# Changes to an antibody Fv against a VOC domain-containing protein

Target, a VOC domain-containing protein: MAYYETNPRRNSLLGHLSFGVKSMSTCEPFYDAILAPFGIVQVFRNAPRSSAATTCGWGYGSSEPFTLFESPEAAPHGKRTHLAFNAPSRVAVKSFYEAALKNGGTSDGEPGLRTLYGENYYACFVFDPEGHRLEAVFQDPEAEQQ

Starting Fv: VH: QVQLQESGPGLVAPSQSLSITCTVSGFSSMFFVDNWVRQPPGKGLEWLGMISVNGKTSYNSALKSRLSISKDNSKSQVFLKMNSLHTDDTARYYCARQYLFEIEYWGQGTTLTVSS VL: DIVLTQSPASLSASVGETVTITCRASGNIGSQLAWYQQKQGKSPQLLVYSASRLDDGVPSRFSGSGSGTQYSLKINSLQPEDFGSYYCQHADNAVLTFGGGTKLEIK

Co-folded model of the target and the binder:
Amino acid sequence: MAYYETNPRRNSLLGHLSFGVKSMSTCEPFYDAILAPFGIVQVFRNAPRSSAATTCGWGYGSSEPFTLFESPEAAPHGKRTHLAFNAPSRVAVKSFYEAALKNGGTSDGEPGLRTLYGENYYACFVFDPEGHRLEAVFQDPEAEQQ
Amino acid sequence: QVQLQESGPGLVAPSQSLSITCTVSGFSSMFFVDNWVRQPPGKGLEWLGMISVNGKTSYNSALKSRLSISKDNSKSQVFLKMNSLHTDDTARYYCARQYLFEIEYWGQGTTLTVSS
Amino acid sequence: DIVLTQSPASLSASVGETVTITCRASGNIGSQLAWYQQKQGKSPQLLVYSASRLDDGVPSRFSGSGSGTQYSLKINSLQPEDFGSYYCQHADNAVLTFGGGTKLEIK
Repeated sequence: MAYYETNPRRNSLLGHLSFGVKSMSTCEPFYDAILAPFGIVQVFRNAPRSSAATTCGWGYGSSEPFTLFESPEAAPHGKRTHLAFNAPSRVAVKSFYEAALKNGGTSDGEPGLRTLYGENYYACFVFDPEGHRLEAVFQDPEAEQQ
Repeated sequence: QVQLQESGPGLVAPSQSLSITCTVSGFSSMFFVDNWVRQPPGKGLEWLGMISVNGKTSYNSALKSRLSISKDNSKSQVFLKMNSLHTDDTARYYCARQYLFEIEYWGQGTTLTVSS
Repeated sequence: DIVLTQSPASLSASVGETVTITCRASGNIGSQLAWYQQKQGKSPQLLVYSASRLDDGVPSRFSGSGSGTQYSLKINSLQPEDFGSYYCQHADNAVLTFGGGTKLEIK
């Protein structure tokens, strides 16, 4: 598509992503910790008084590409589903992984090259505390990561 | 749904070559890896090799000199070739589709007998 | 490369018993381990992925556990249809590894 190849204002194809979690008290600190190495911070939080359902959004500046909604009906996605976050460096991929394990996540694959996916595909895989399958990836060729 | 079906020669003499085709129906993804796995009669599973969507291959190091895996995406086919067959190569040969780190789909397998 | 060692190689048990099959990795595999069931004459079928997560449709009497280098598959209240062979598996960047298998016979 010419628009996505040539437009200098093009963002990633996905404008926003949100999903439900059963426990924001568990998931909020997990996502705070895993996204911090990317320079991504919580930019939105709302805890409605009458509904008690908390919403948290992460991003930068006025951008909120990632949002969690607290819901008792929340469940992990299907087994072939995973969410991949673009990391700024290989060090950030490692930091994402370490933060996940310290904050209630579990390993699904240590940081490392995944050359079957691409020559410079450097990634880790984890589950969040509620079983959502996550990935952090850095795949710039020969890029300076500092 | 994804389905895999192997087809091969059945019976082959020693020193000849094996060629097996796996026909894959259904969807594909950059995270799928197609594997060849064999199982000698009464024995366990032995991984032979793999090929990724972008054509990158990897082989069992003990068998690497005799193996070649290739694919034809236009026909949705994956090929296993094995040279210099021995009677020890008698086995059921499976193709198996891996998503990320686990095999989700197995073919029914095809039996190869290497006998004079 | 990682080597997976399964034990026992075979076992017999009665219907209703609980059995445990173990898989030891030669190095830390970070819970990246799958279990397969193979009934006689059939292709293997996925039971457990990522050490402890059941595949869709797998009965809850199956459970996987472990971390680091030590992993187990447990079958509670063994049923006649559980007869067959069980394999653990690890996937590296470019290598797939199976354990030697465990043959489960129902008395």

Binder residues are labelled heavy or light, and unlabelled residues belong to the target. Numbering is sequential along each chain. Structures and outcomes alike are computed, with a model's rating of the interface standing in for an assay.

The site combines basic residues (K79, R80, R114, R133), acidic residues (D108, E110) and nonpolar or aromatic side chains (H82, L116, Y117, F125, F127). In the starting design, CDR-H3 meets K79, R80, H82, F125 and R133, while CDR-H1 and CDR-H2 extend the interface to T115, L116 and Y117. The light chain reaches K79, S107, D108, F127 and R133. Each mutant is built on and compared with the template, the best design so far.

Mutant 1. Heavy L100I/F101N is combined with light D92H. Heavy L100 and heavy F101, in CDR-H3, rest against F125, the leucine also against R133; light D92, in CDR-L3, has no persistent contact. The mutant ranks higher and becomes the template. The isoleucine keeps the leucine's partners, the asparagine hydrogen-bonds to the backbone and side chain of D108, and the histidine bonds to E110. Polar partners probably suit this acidic stretch, although no single change can be credited.

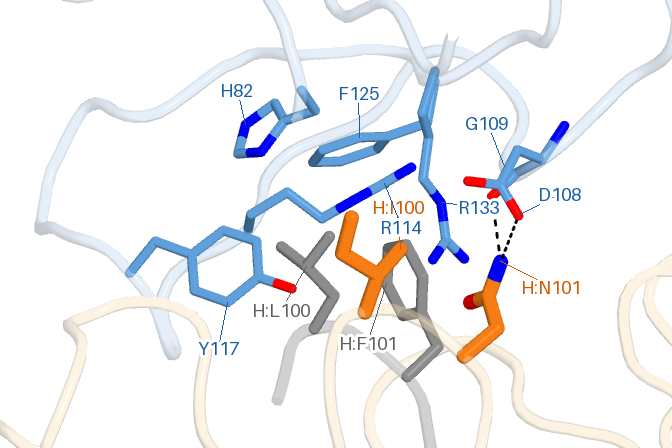
Heavy L100I/F101N near target D108, F125 and R133, with old side chains gray, new ones orange and target residues blue. In every panel, a dashed line is a polar contact in that particular model; a bond that most other predictions lack is treated as absent in the text.

Mutant 2. Heavy F32R replaces a CDR-H1 ring that lies against R80. Predicted binding is essentially unchanged, and the template stays. The arginine only grazes R80, which loses a hydrogen bond to heavy Y105 but gains a salt bridge to light D55. These shifts may offset one another.

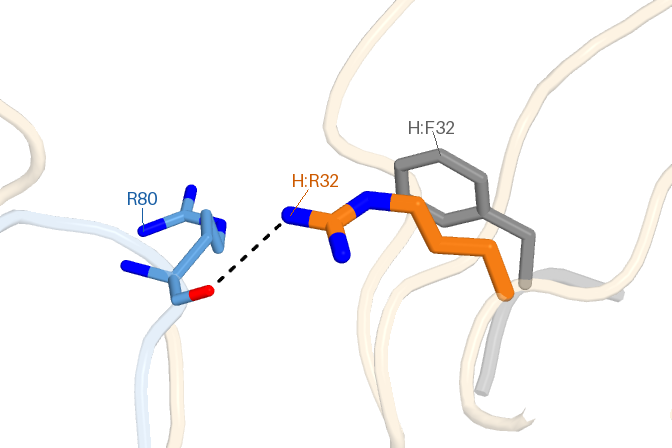
Heavy F32R beside target R80.

Mutant 3. Light G30N adds a side chain to a CDR-L1 glycine in marginal contact with S107. The change is predicted to be neutral and is not kept. The asparagine hydrogen-bonds to E110, but that bond may merely replace interactions with water.

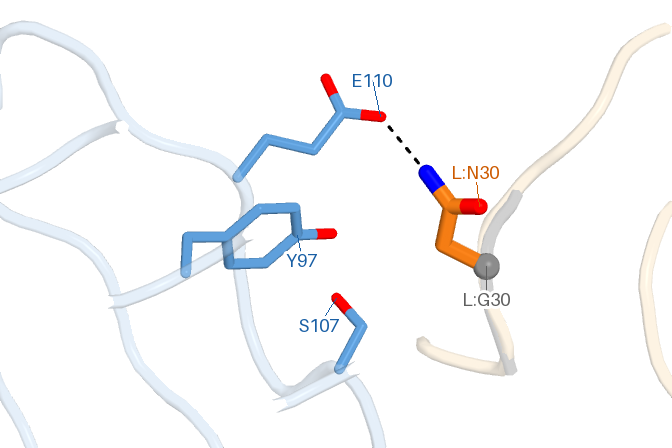
Light G30N with target Y97, S107 and E110.

Mutant 4. Heavy F31I/Y99L makes two aromatic residues aliphatic. Heavy F31, in CDR-H1, contacts H82, Y117, Y121 and F125; heavy Y99, in CDR-H3, lies along R80 and hydrogen-bonds to its backbone and to H82. The mutant ranks far lower and is discarded. The complex cannot be modelled reliably, so its contacts are unknown. Leucine cannot form the tyrosine's side-chain hydrogen bonds, and the loss of both rings may also matter.

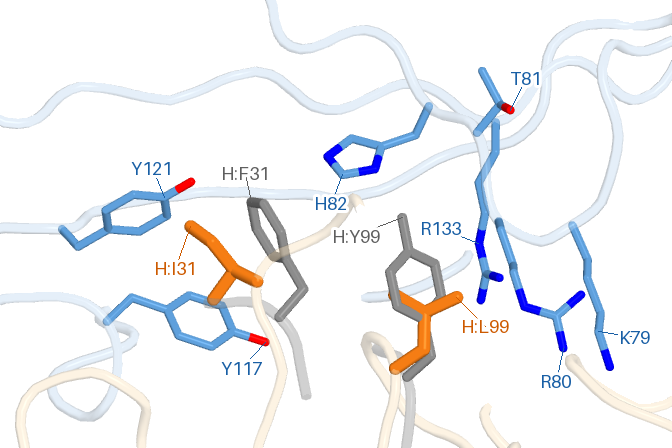
Heavy F31I/Y99L with target R80, H82, Y117 and Y121.

Mutant 5. Heavy Y99D/E102W is paired with light A94V. Heavy Y99 engages R80 and H82, heavy E102 in the same loop forms a salt bridge with R133, and light A94 in CDR-L3 touches L116. Predicted binding is greatly reduced, and the template is retained. The binder's placement is too uncertain to assign contacts. Removing both the tyrosine and the charged partner of R133 is a plausible cause.

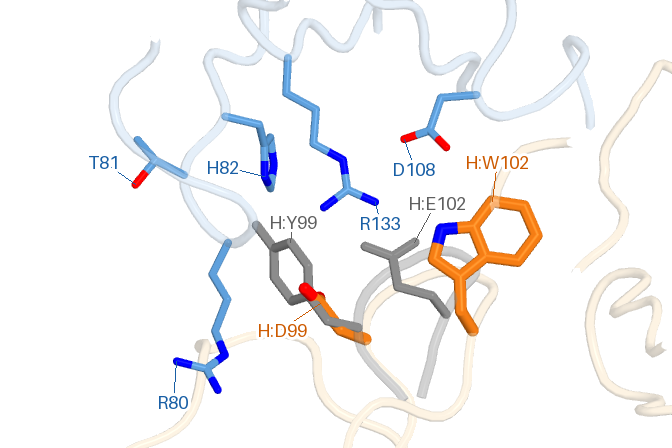
Heavy Y99D/E102W with target R80, H82 and R133.

Mutant 6. Heavy F32D puts an acid in place of the ring resting on R80. This is a better predicted binder and becomes the template. The aspartate forms a salt bridge with R80, while heavy Y105 loses its hydrogen bond there. Since arginine at this position is neutral, the gain probably reflects complementary charge more than removal of the ring.

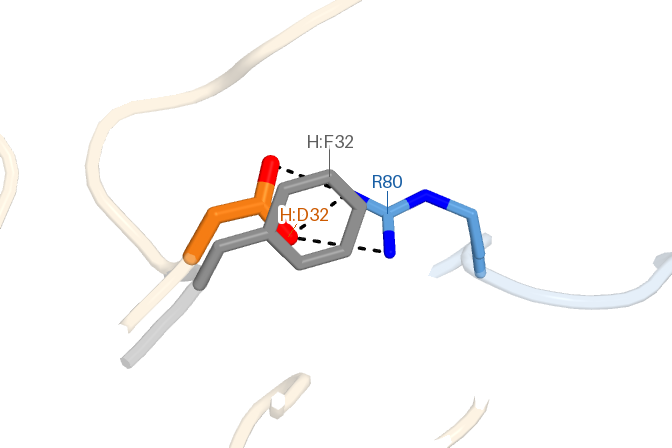
Heavy F32D beside target R80.

Mutant 7. Heavy F31M/Y99Q/Y105E replaces three rings. Heavy F31 contacts H82, Y117 and Y121, heavy Y99 bonds to R80 and H82, and heavy Y105, at the end of CDR-H3, brushes K79 and R80. The mutant ranks worse and is dropped. The methionine meets Y117 and F125, the glutamine bonds to R80 but not H82, and the glutamate only skims K79. Heavy M30 also loses Y117 and Y121. Poorer coverage of H82 and the nearby tyrosines may explain the decline.

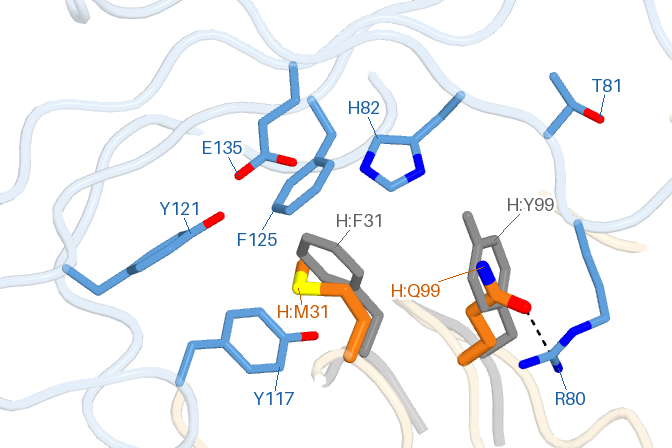
Heavy F31M/Y99Q with target R80, H82, Y117 and F125.

Mutant 8. Heavy D32T/E104D alters two acids that form salt bridges with R80; heavy E104, in CDR-H3, also lies against K79 and R80. The pair is predicted to be deleterious and is not adopted. The threonine has no lasting contact, and the shorter aspartate keeps its bridge and its K79 contact but no longer lies along R80. The lost bridge at heavy position 32 probably contributes, consistent with mutant 6.

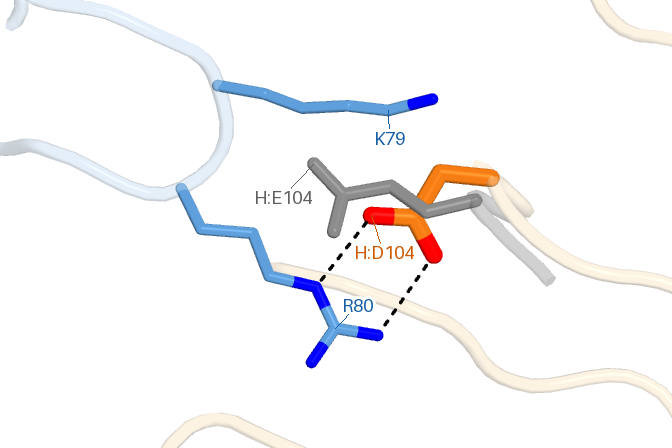
Heavy E104D with target K79 and R80.

Mutant 9. Light G30Y/S31N changes adjacent CDR-L1 residues, of which the glycine scarcely reaches S107 and the serine has no stable partner. Predicted binding is improved, and the mutant becomes the template. The tyrosine rests on E110 and bonds to S107 through its own backbone, while the asparagine only grazes T106 and S107. Light Y49 gains contact with R133, and light N93 with R114 and T115, although some contacts with D108 and Y121 are lost. A broader light-chain footprint may account for the gain.

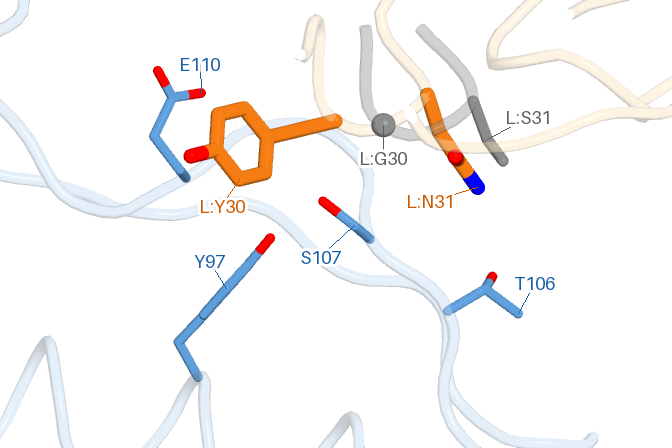
Light G30Y/S31N with target T106, S107 and E110.

Mutant 10. Heavy Y99S accompanies light Y30E/S50R. Heavy Y99 engages R80 and H82, light Y30 meets S107 and E110, and light S50, in CDR-L2, bonds to D108 and touches F127. The result is a much poorer predicted binder, and the template stands. The new serine hardly reaches R80, the glutamate sits near the like-charged E110, and the arginine contacts S107 and D108. Lost hydrogen bonds and charge repulsion probably outweigh the arginine's contacts.

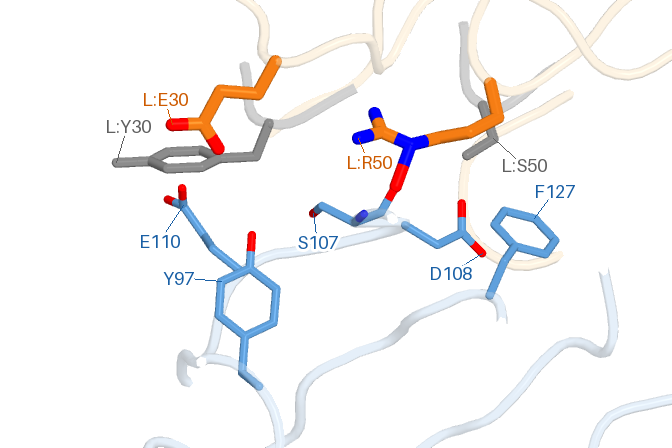
Light Y30E/S50R with target S107, D108, E110 and F127.

Mutant 11. Heavy Y105T shrinks a residue in faint contact with R80. The mutant ranks about the same and is not carried forward. The threonine makes no persistent contact, suggesting that the ring contributes little in this template.

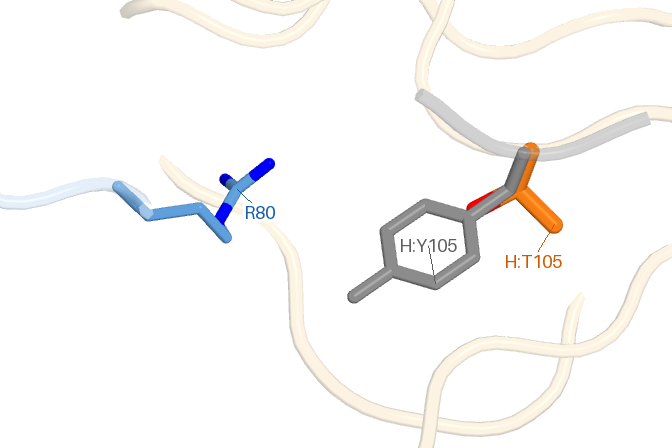
Heavy Y105T beside target R80.

Mutant 12. Heavy S29T adds a methyl group to a CDR-H1 serine that just brushes R80. Predicted binding is effectively unchanged, so the template stays. The threonine's contact is equally marginal, as expected at the rim of an interface.

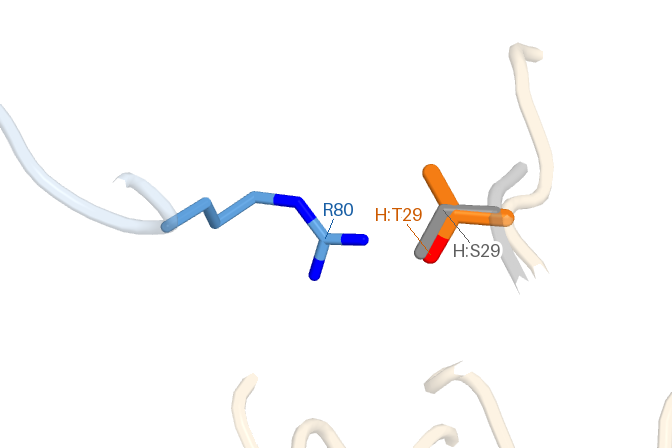
Heavy S29T beside target R80.

Mutant 13. Heavy D32Y/N101R is combined with light N31Q. Heavy D32 pairs with R80, heavy N101 bonds to the D108 backbone, and light N31 skims T106 and S107. Together the changes are predicted to be strongly deleterious, and none is kept. The tyrosine forfeits the salt bridge, the arginine keeps the backbone bond but approaches the positive R114, and the glutamine has no stable contact. Light Y30 also loses S107 and E110. Poorer charge matching is a likely contributor.

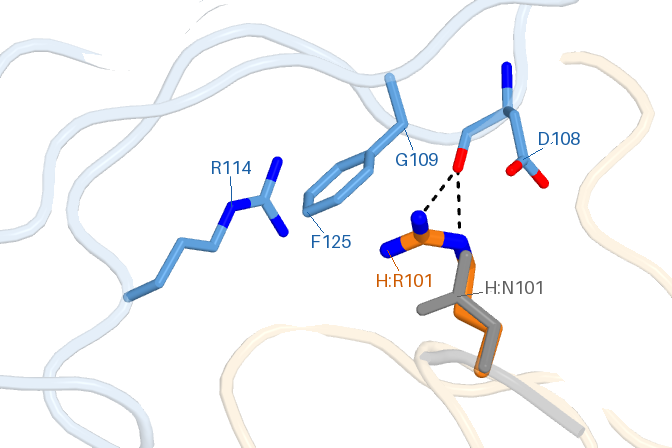
Heavy N101R with target D108, R114 and F125.

Mutant 14. Heavy Y99F/I100L is joined by light H92D. Heavy Y99 bonds to R80 and H82, heavy I100 contacts H82, F125 and R133, and light H92 now only grazes E110 and R114. The mutant ranks far worse and is set aside. The phenylalanine still lies on R80 but makes neither hydrogen bond, the leucine trades H82 for Y117, and the aspartate has no lasting partner. The missing hydroxyl probably matters, but the other two changes undo part of mutant 1 and may share responsibility.

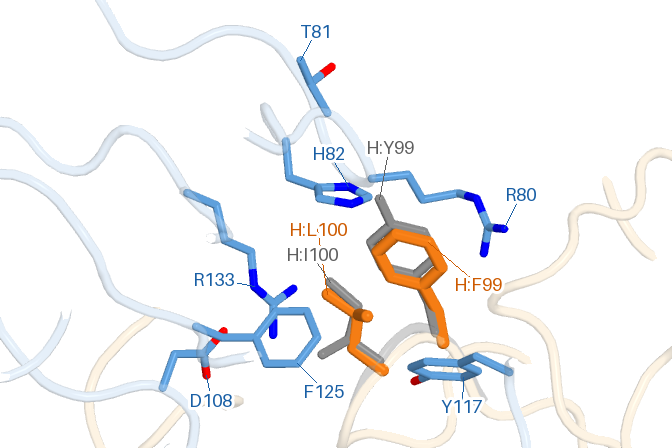
Heavy Y99F/I100L with target R80, H82, Y117, F125 and R133.

The best design overall is mutant 9, which carries heavy F32D/L100I/F101N and light G30Y/S31N/D92H. It ranks far higher than the starting Fv, and its interface is predicted with confidence.

Final Fv: VH: QVQLQESGPGLVAPSQSLSITCTVSGFSSMFDVDNWVRQPPGKGLEWLGMISVNGKTSYNSALKSRLSISKDNSKSQVFLKMNSLHTDDTARYYCARQYINEIEYWGQGTTLTVSS VL: DIVLTQSPASLSASVGETVTITCRASGNIYNQLAWYQQKQGKSPQLLVYSASRLDDGVPSRFSGSGSGTQYSLKINSLQPEDFGSYYCQHAHNAVLTFGGGTKLEIK

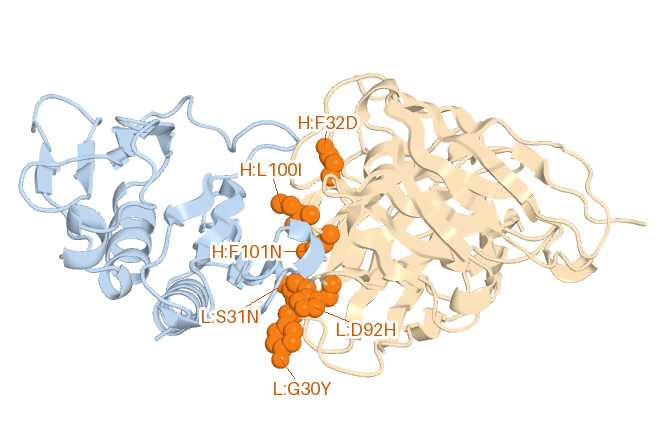
The final complex, with the target pale blue, the binder pale orange and side chains that differ from the start as orange spheres.

The predictions favor acids facing the target's basic residues: heavy D32 and heavy E104 at R80, heavy E102 at R133, and light D55 at K79. Of these, only heavy D32 has its benefit isolated by a single change. They also favor keeping heavy Y99, whose ring and hydroxyl suit R80 and H82; every mutant lacking it ranks lower, though each carries other changes. Nonpolar side chains at heavy F31 and heavy I100 cover H82, Y117 and F125. Along S107 to E110, the preferred design offers hydrogen-bonding residues without a charge, including heavy N101, light S50 and the aromatic light Y30. Heavy positions 29 and 105 tolerate threonine without benefit. The changes to avoid, on these predictions, are those that remove the partners of R80 and H82, bring an acid close to E110, or place a positive charge beside R114.